# Tuning a nanobody against a staphylococcal DUF4065 protein

The target is a DUF4065 domain-containing protein from Staphylococcus, possibly just one domain of it.

Target sequence: MDIARYILLLKPASPLKLQKLLYICYERFYKKTGTFMFGEKFLAYDYGPVVEDVYNQYRGKREILSINDAKTVYSISDEAVSPITYRLSKVENGEEIKEVVKSTVSEYSDVSAWDMVDITHKEDTAWTHARNEGRNTEITEDIILKAKPTE

The site is a largely helical surface with adjoining loops, mixing aromatic, acidic and basic side chains. The binder is a nanobody with three binding loops, CDR1 to CDR3, and numbering runs sequentially along each chain.

Starting nanobody: QVQLQESGGGLVQAGGSLRLSCAASGTTFRIHYMGWYRQAPGKERELVASITRRGYTDYADSVKGRFTISRDNAKNTVYLQMNSLKPEDTAVYYCAVAAPSAGNDDEPTEYWGQGTQVTVSS

Predicted starting complex, target first:
């Protein structure tokens, strides 16, 4: 997924931290714009919100992840430093997506993965609402709307 | 290297109570996540209850209102008070914790107890 790769281009993260960053980006973008940053669904797993495809891609890795294969693309109208950054510049709301991701990654730069798990487990978060509906329940639009921000 | 010491399992009549405890030793770092899982014969291991460092709890639907998880951060110990026990609660109960690896919170390490048998007779 391009958003996960963009996060890792900005800063290395463990698989656990990557999932928490993905969720906070997704929730913030939805609350800000009324549209979803990407089409993949979040499930309320034991350690917080998870995109299953990203979980399966990085499963079994316990190290801080990085992307070393990004190519730089320069243009007069855009500052694109990689193919991922260029593709994001061409999608609907692409500049707002990049802004939300950059600001979120910066805000949580020094927050541990497990402290972010704790943040997702706070009372009245979307994760907590989904857990009240069942095991590994999807975090839906209706849940996000009624929940307190994950922060 | 974290070591877990579980206690409190045993045989009990339906409707009875048990209190499980699990003490974590071998680390000076805070334990972020402590929980109880259970596995009945022929079934997958399932989360029973968990508690975060700040005290936020999570319960399986099947135990809500009957079981209470708590923790003592000074002793790195987690407790599970099990009330109104049913034969369906019969399982091996495992303590699990997640702790920082060498002080690095971005490299979480999970530790598991050996398990304690809980048997609820009808």

Every structure here, and every gain, loss or tie, is computed rather than measured. Each candidate mutates the nanobody and is compared with the reference, the best design so far.

## Thr52 to Leu, Arg53 to Asn, Arg54 to Lys, Tyr56 to Trp

In CDR2, Thr52 hydrogen-bonds to the target's Asp118, and Arg53 forms a salt bridge with its Asp115. Arg54 and Tyr56 also touch that Asp118. Are these mutations harmful or helpful?

Very harmful, by prediction. No reliable binding pose emerges. Losing a hydroxyl and a positive charge beside two aspartates may be responsible, though no mutation is isolated.

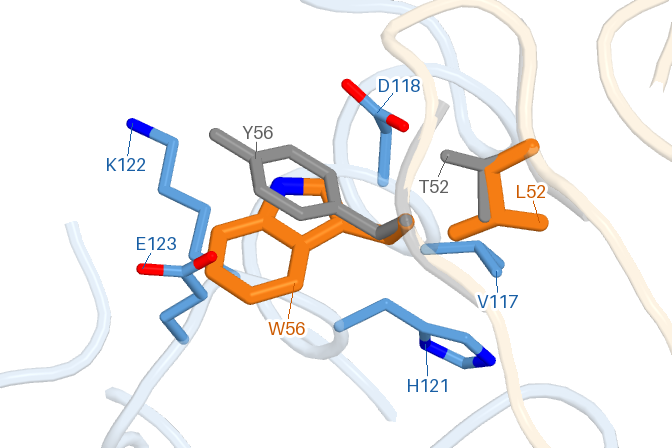
Tyr56 to Trp and Thr52 to Leu overlaid on the earlier pose near target Asp118, His121 and Lys122, with old side chains gray, new ones orange and target residues blue. In every panel, a dashed line is a polar contact in that particular model; some don't hold up in repeat predictions, and the text doesn't count them.

## His32 to Glu

His32, in CDR1, rests against the target's Trp114. Does glutamate make a better, worse or equivalent binder?

A better one, the prediction says, and it becomes the reference. Glu32 keeps that contact, though its charge sits near the target's Asp115. In CDR3, Glu107 and Thr109 gain hydrogen bonds to the target's Arg62. The benefit may be indirect, since the local contacts do not explain it.

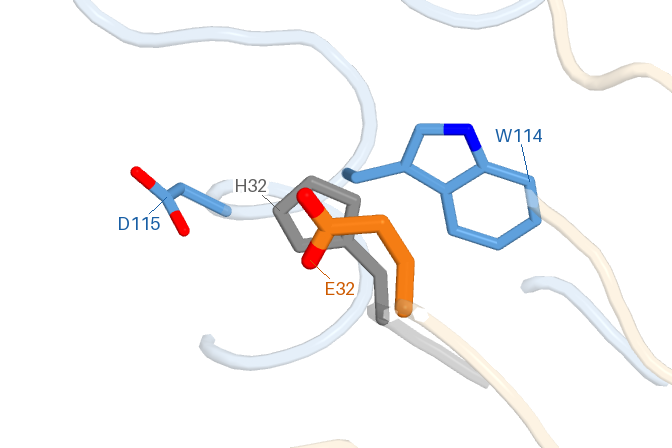
His32 to Glu beside target Trp114 and Asp115.

## Asp58 to Tyr

Asp58, in CDR2, touches the target's Trp127 and forms a salt bridge with its Arg131, but lies near its acidic Asp46. Should tyrosine go into affinity maturation?

Not alone; predicted binding falls sharply. Tyr58 contacts the target's Trp127 and Arg131, but the salt bridge disappears, as do two CDR3 hydrogen bonds to its Arg62. In this setting, the ring apparently cannot repay those losses.

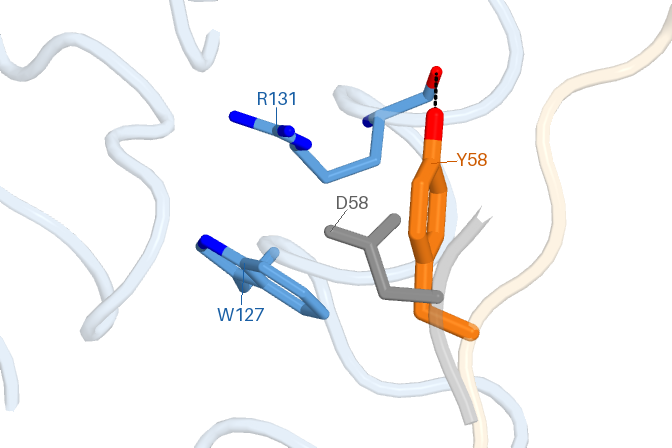
Asp58 to Tyr beside target Trp127 and Arg131.

## Thr52 to Ser, Tyr56 to Trp, Asp58 to Tyr

Thr52 and Tyr56 both touch the target's Asp118 and His121, while Asp58 pairs with its Arg131. Does this CDR2 combination harm or help?

It does heavy harm in the model. The pose shifts, Ser52 and Trp56 both miss the target's His121, and Arg53 loses its salt bridge. Two enlarged side chains may be displacing the loop.

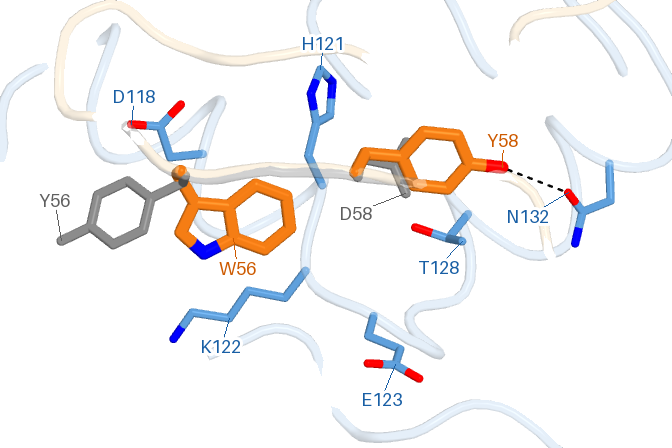
Tyr56 to Trp and Asp58 to Tyr near target Asp118, Lys122 and Asn132, with the old binder laid onto the new pose.

## Tyr33 to Lys, Arg54 to Tyr, Asp58 to Arg

Tyr33, in CDR1, lies against the target's Tyr47 and Trp114. Arg54 and Asp58 form salt bridges with the target's Asp118 and Arg131, respectively. Is this candidate better, worse or equivalent?

Far worse, as computed, with no dependable pose. It removes an aromatic contact and both charge pairs, and Arg58 would face another arginine. Any of these could matter.

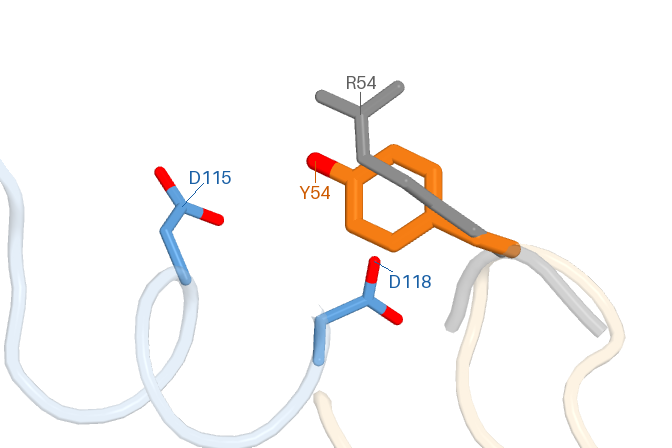
Arg54 to Tyr overlaid on the earlier pose beside target Asp115 and Asp118.

## Tyr56 to His, Asp58 to Trp, Pro108 to Leu

Tyr56 covers the target's Asp118, His121 and Lys122, and Asp58 meets its Trp127 and Arg131. Pro108, in CDR3, nestles against the target's Leu16 and Trp114. Should these mutations advance?

No; they are expected to undermine binding badly. The model finds no convincing complex. Proline restricts the backbone, so replacing it may loosen CDR3, but the CDR2 mutations could equally be at fault.

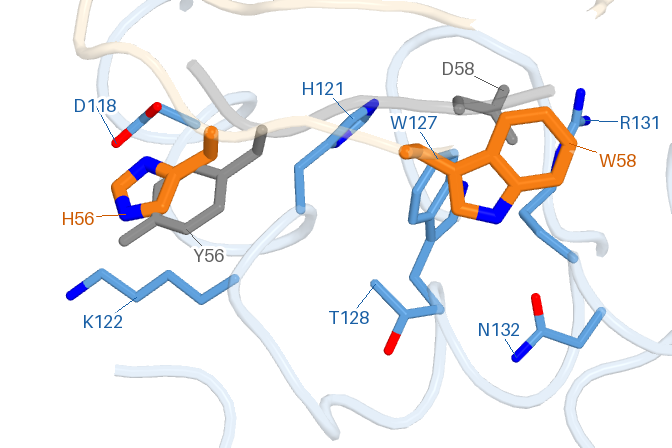
Tyr56 to His and Asp58 to Trp near target His121, Trp127 and Arg131.

## Asp105 to Gly

Asp105, in CDR3, has no lasting contact with the target. Is removing its side chain harmful or helpful?

Neither, by prediction, so the reference stands. Gly105 is also unengaged, while its neighbours gain and lose a few contacts. The aspartate seems dispensable.

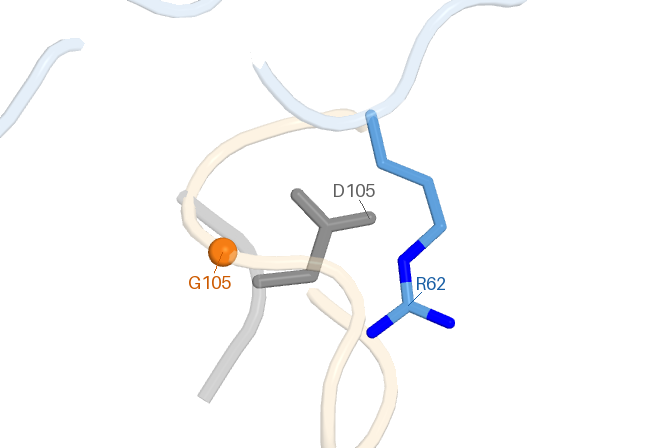
Asp105 to Gly near target Arg62.

## Tyr33 to Ile, Tyr56 to Thr, Glu107 to Tyr

Tyr33 touches the target's Tyr47 and Trp114, and Tyr56 its His121 region. Glu107, in CDR3, contacts the target's Pro15 and Arg62 and hydrogen-bonds to its Leu16 backbone. Is the result better, worse or equivalent?

Much worse, according to the model, which cannot place the binder with confidence. All three loops change at contact points, so the cause is unresolved.

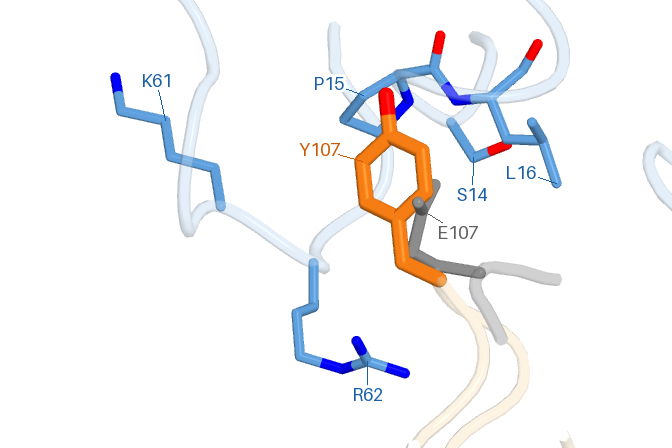
Glu107 to Tyr overlaid on the earlier pose near target Pro15, Leu16 and Arg62.

## Arg54 to Leu, Tyr56 to Trp, Asp58 to Glu, Asp106 to Ser

Arg54 and Tyr56 meet the target's Asp118, and Asp58 its Arg131. Asp106, in CDR3, hydrogen-bonds to the target's Ala113 backbone. Do these belong in affinity maturation?

No; modelled binding drops steeply. Glu58 keeps the salt bridge and Trp56 extends to the target's Glu123, but Leu54 cannot pair with a charge and Ser106 loses the backbone bond. Those polar losses may outweigh the added packing.

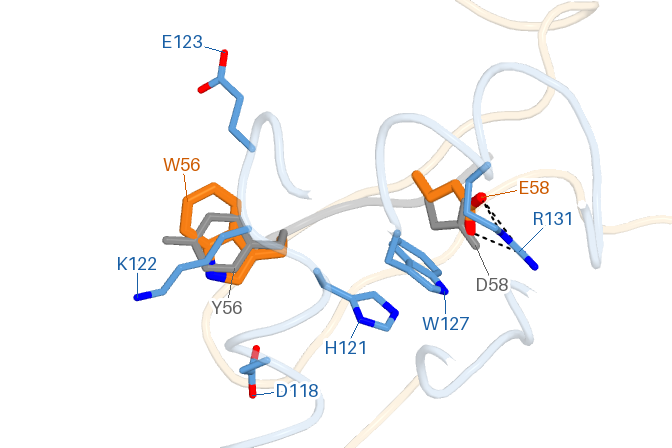
Tyr56 to Trp and Asp58 to Glu near target His121, Glu123 and Arg131.

## Tyr56 to Thr

Tyr56 spreads its ring across the target's Asp118, His121 and Lys122. Is threonine alone harmful or helpful?

Severely harmful, the prediction suggests, leaving no trustworthy pose. With the surrounding residues as they are, the ring probably supplies packing that a short side chain cannot replace.

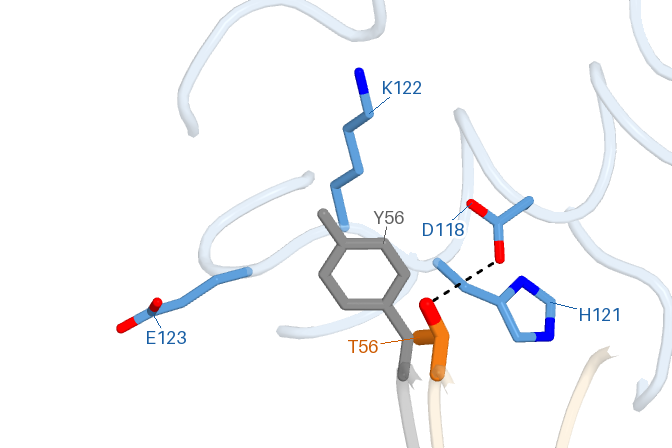
Tyr56 to Thr beside target Asp118, His121 and Lys122.

## Thr52 to Val, Arg54 to Gln, Tyr56 to Met, Asp106 to Glu

Thr52, Arg54 and Tyr56 converge on the target's Asp118, while Asp106 bonds to its Ala113 backbone. Does this make a better, worse or equivalent binder?

A far worse one is predicted, without a credible pose. Valine lacks threonine's hydroxyl and glutamine lacks arginine's charge, which may leave the target's Asp118 poorly partnered. The other mutations could contribute too.

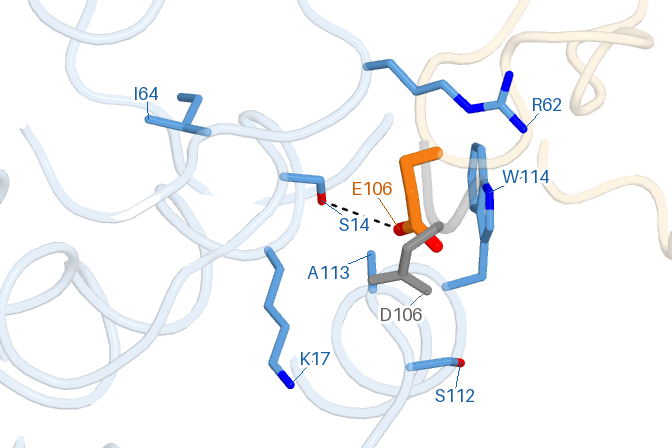
Asp106 to Glu near target Ser112, Ala113 and Trp114.

## Tyr33 to Phe, Tyr56 to Thr, Asp58 to Tyr, Asp105 to Ser

Tyr33 contacts the target's Tyr47 and Trp114, Tyr56 its Asp118, His121 and Lys122, and Asp58 its Trp127 and Arg131. Asp105 is unengaged. Should this set go forward?

Yes; it improves predicted binding and becomes the reference. Phe33 adds contact with the target's His121, and Thr56 hydrogen-bonds to its Asp118. Tyr58 lies along the target's Trp127, Thr128 and Arg131, while Ser105 just grazes its Arg62.

Thr56 and Tyr58 each fare badly alone, so context matters. Perhaps shrinking one side chain accommodates the growth of the other, or Phe33 replaces lost packing. No mutation can claim sole credit.

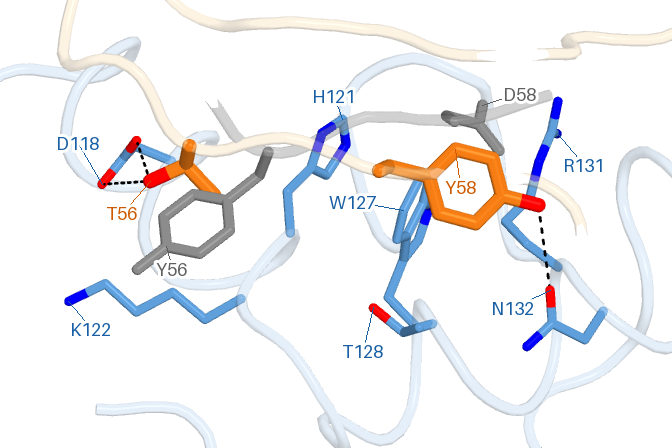
Tyr56 to Thr and Asp58 to Tyr near target Asp118, His121, Trp127 and Arg131.

## Phe33 to Tyr, Thr56 to Asn, Tyr58 to Asp, Asn104 to Gly

Phe33 touches the target's Tyr47, Trp114 and His121, Thr56 bonds to its Asp118, and Tyr58 lies against its Trp127. Asn104, in CDR3, only brushes the target's Arg62. Are these mutations harmful or helpful?

Strongly harmful, as modelled. Asp58 regains its salt bridge, but the pose shifts. Tyr33 leaves the target's Trp114, and both Thr52 and Asn56 lack bonds to its Asp118. As with Tyr56 to Thr alone, pairing Tyr33 and Asp58 with a small residue 56 seems unfavorable.

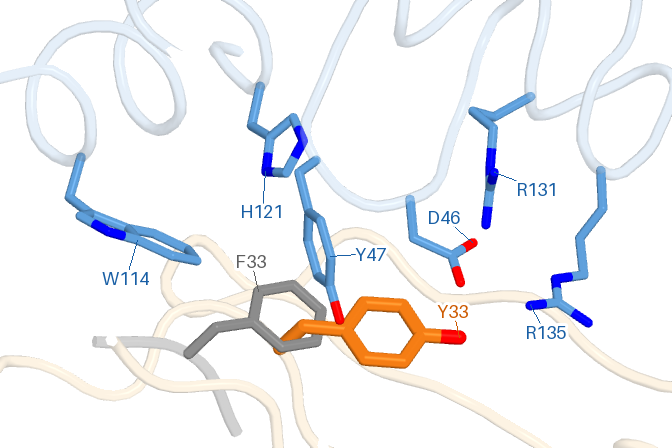
Phe33 to Tyr near target Asp46, Tyr47, Trp114 and His121.

## Glu32 to Val, Pro108 to Val, Glu110 to Leu

Glu32 and Pro108 touch the target's Trp114. Pro108 also meets the target's Tyr47, to which Glu110 in CDR3 hydrogen-bonds. Is this candidate better, worse or equivalent?

Far worse in the computation, with no reliable pose. Hydrophobic side chains might seem suited to an aromatic patch, but these sacrifice a hydrogen bond and proline's rigidity, either of which may be needed.

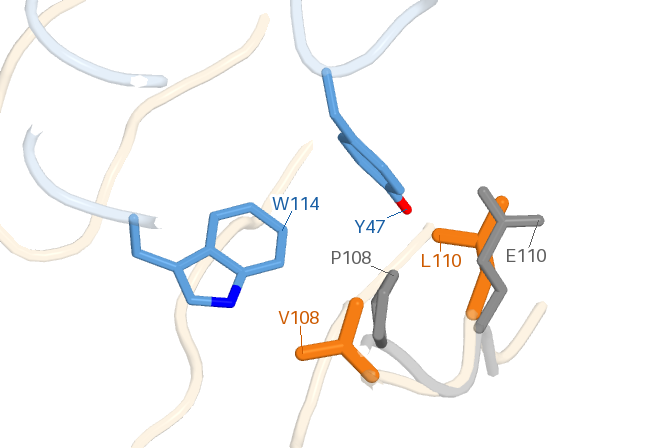
Pro108 to Val and Glu110 to Leu overlaid on the earlier pose beside target Tyr47 and Trp114.

## Tyr58 to Thr, Ala99 to Ile, Asn104 to Gly

Tyr58 contacts the target's Trp127, Thr128 and Arg131. In CDR3, Ala99 makes no steady contact and Asn104 hardly any. Should these enter affinity maturation?

Yes; binding is predicted to improve, making this the reference. Thr58 sits against the target's His121 and Trp127. Ile99 and Gly104 have no persistent contacts, yet Asp106 gains packing on the target's Trp114, and Glu107 on its Leu16. A snugger CDR2 or a reshaped CDR3 could explain the gain.

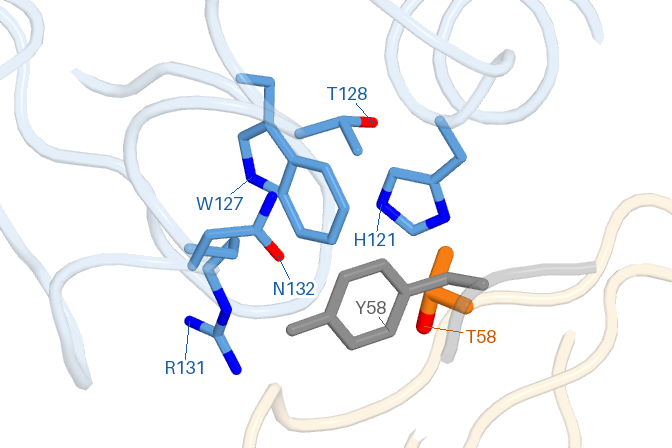
Tyr58 to Thr near target His121, Trp127 and Arg131.

## Thr58 to Asn

Thr58 rests against the target's His121 and Trp127. Is asparagine harmful or helpful?

Neither, in the model, so Thr58 stays. Asn58 keeps the contact with the target's Trp127 and hydrogen-bonds to its His121 backbone. Either compact polar side chain appears to fit.

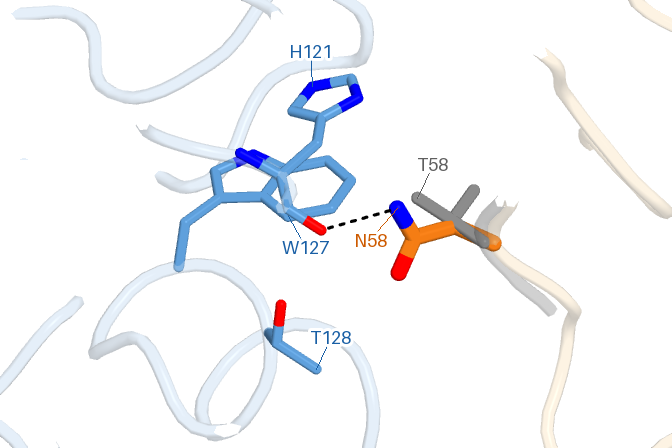
Thr58 to Asn beside target His121, Trp127 and Thr128.

## What the predictions favor

The best design carries His32 to Glu, Tyr33 to Phe, Tyr56 to Thr, Asp58 to Thr, Ala99 to Ile, Asn104 to Gly and Asp105 to Ser. It is predicted to bind far better than the start, with a confidently modelled interface.

Final nanobody: QVQLQESGGGLVQAGGSLRLSCAASGTTFRIEFMGWYRQAPGKERELVASITRRGTTTYADSVKGRFTISRDNAKNTVYLQMNSLKPEDTAVYYCAVAIPSAGGSDEPTEYWGQGTQVTVSS

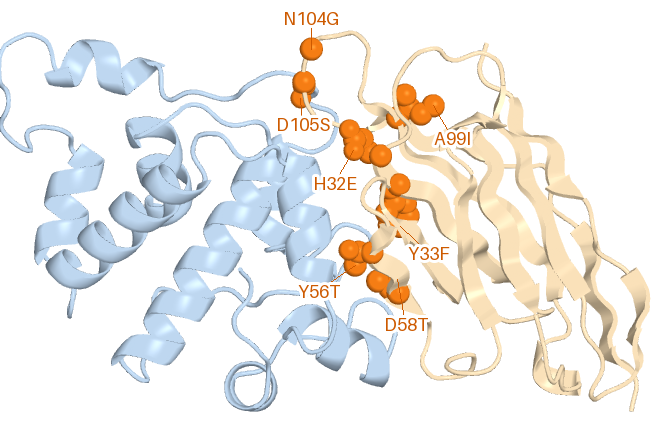
The final complex, with the target pale blue, the binder pale orange and side chains that differ from the start as orange spheres.

The predictions favor covering the target's Tyr47 and Trp114 with the binder's aromatic Phe33 and rigid Pro108, with Glu110 supplying a hydrogen bond. The target's Asp115 and Asp118 suit positive charges at binder positions 53 and 54 and hydroxyls at 52 and 56. Alongside Phe33 and Thr56, binder position 58 does best with threonine or asparagine against the target's His121 and Trp127. The binder's acidic Asp106 and Glu107 hold the target's backbone at Ala113 and Leu16, and framework Tyr37 bonds to the target's Asp46.

The same predictions argue against combinations that strip away these polar partners, put tryptophan at binder position 56, or replace Pro108, though those mutations appear only in groups. Above all, they favor choosing binder positions 33, 56 and 58 together, since a side chain that fares badly alone can succeed with different neighbours.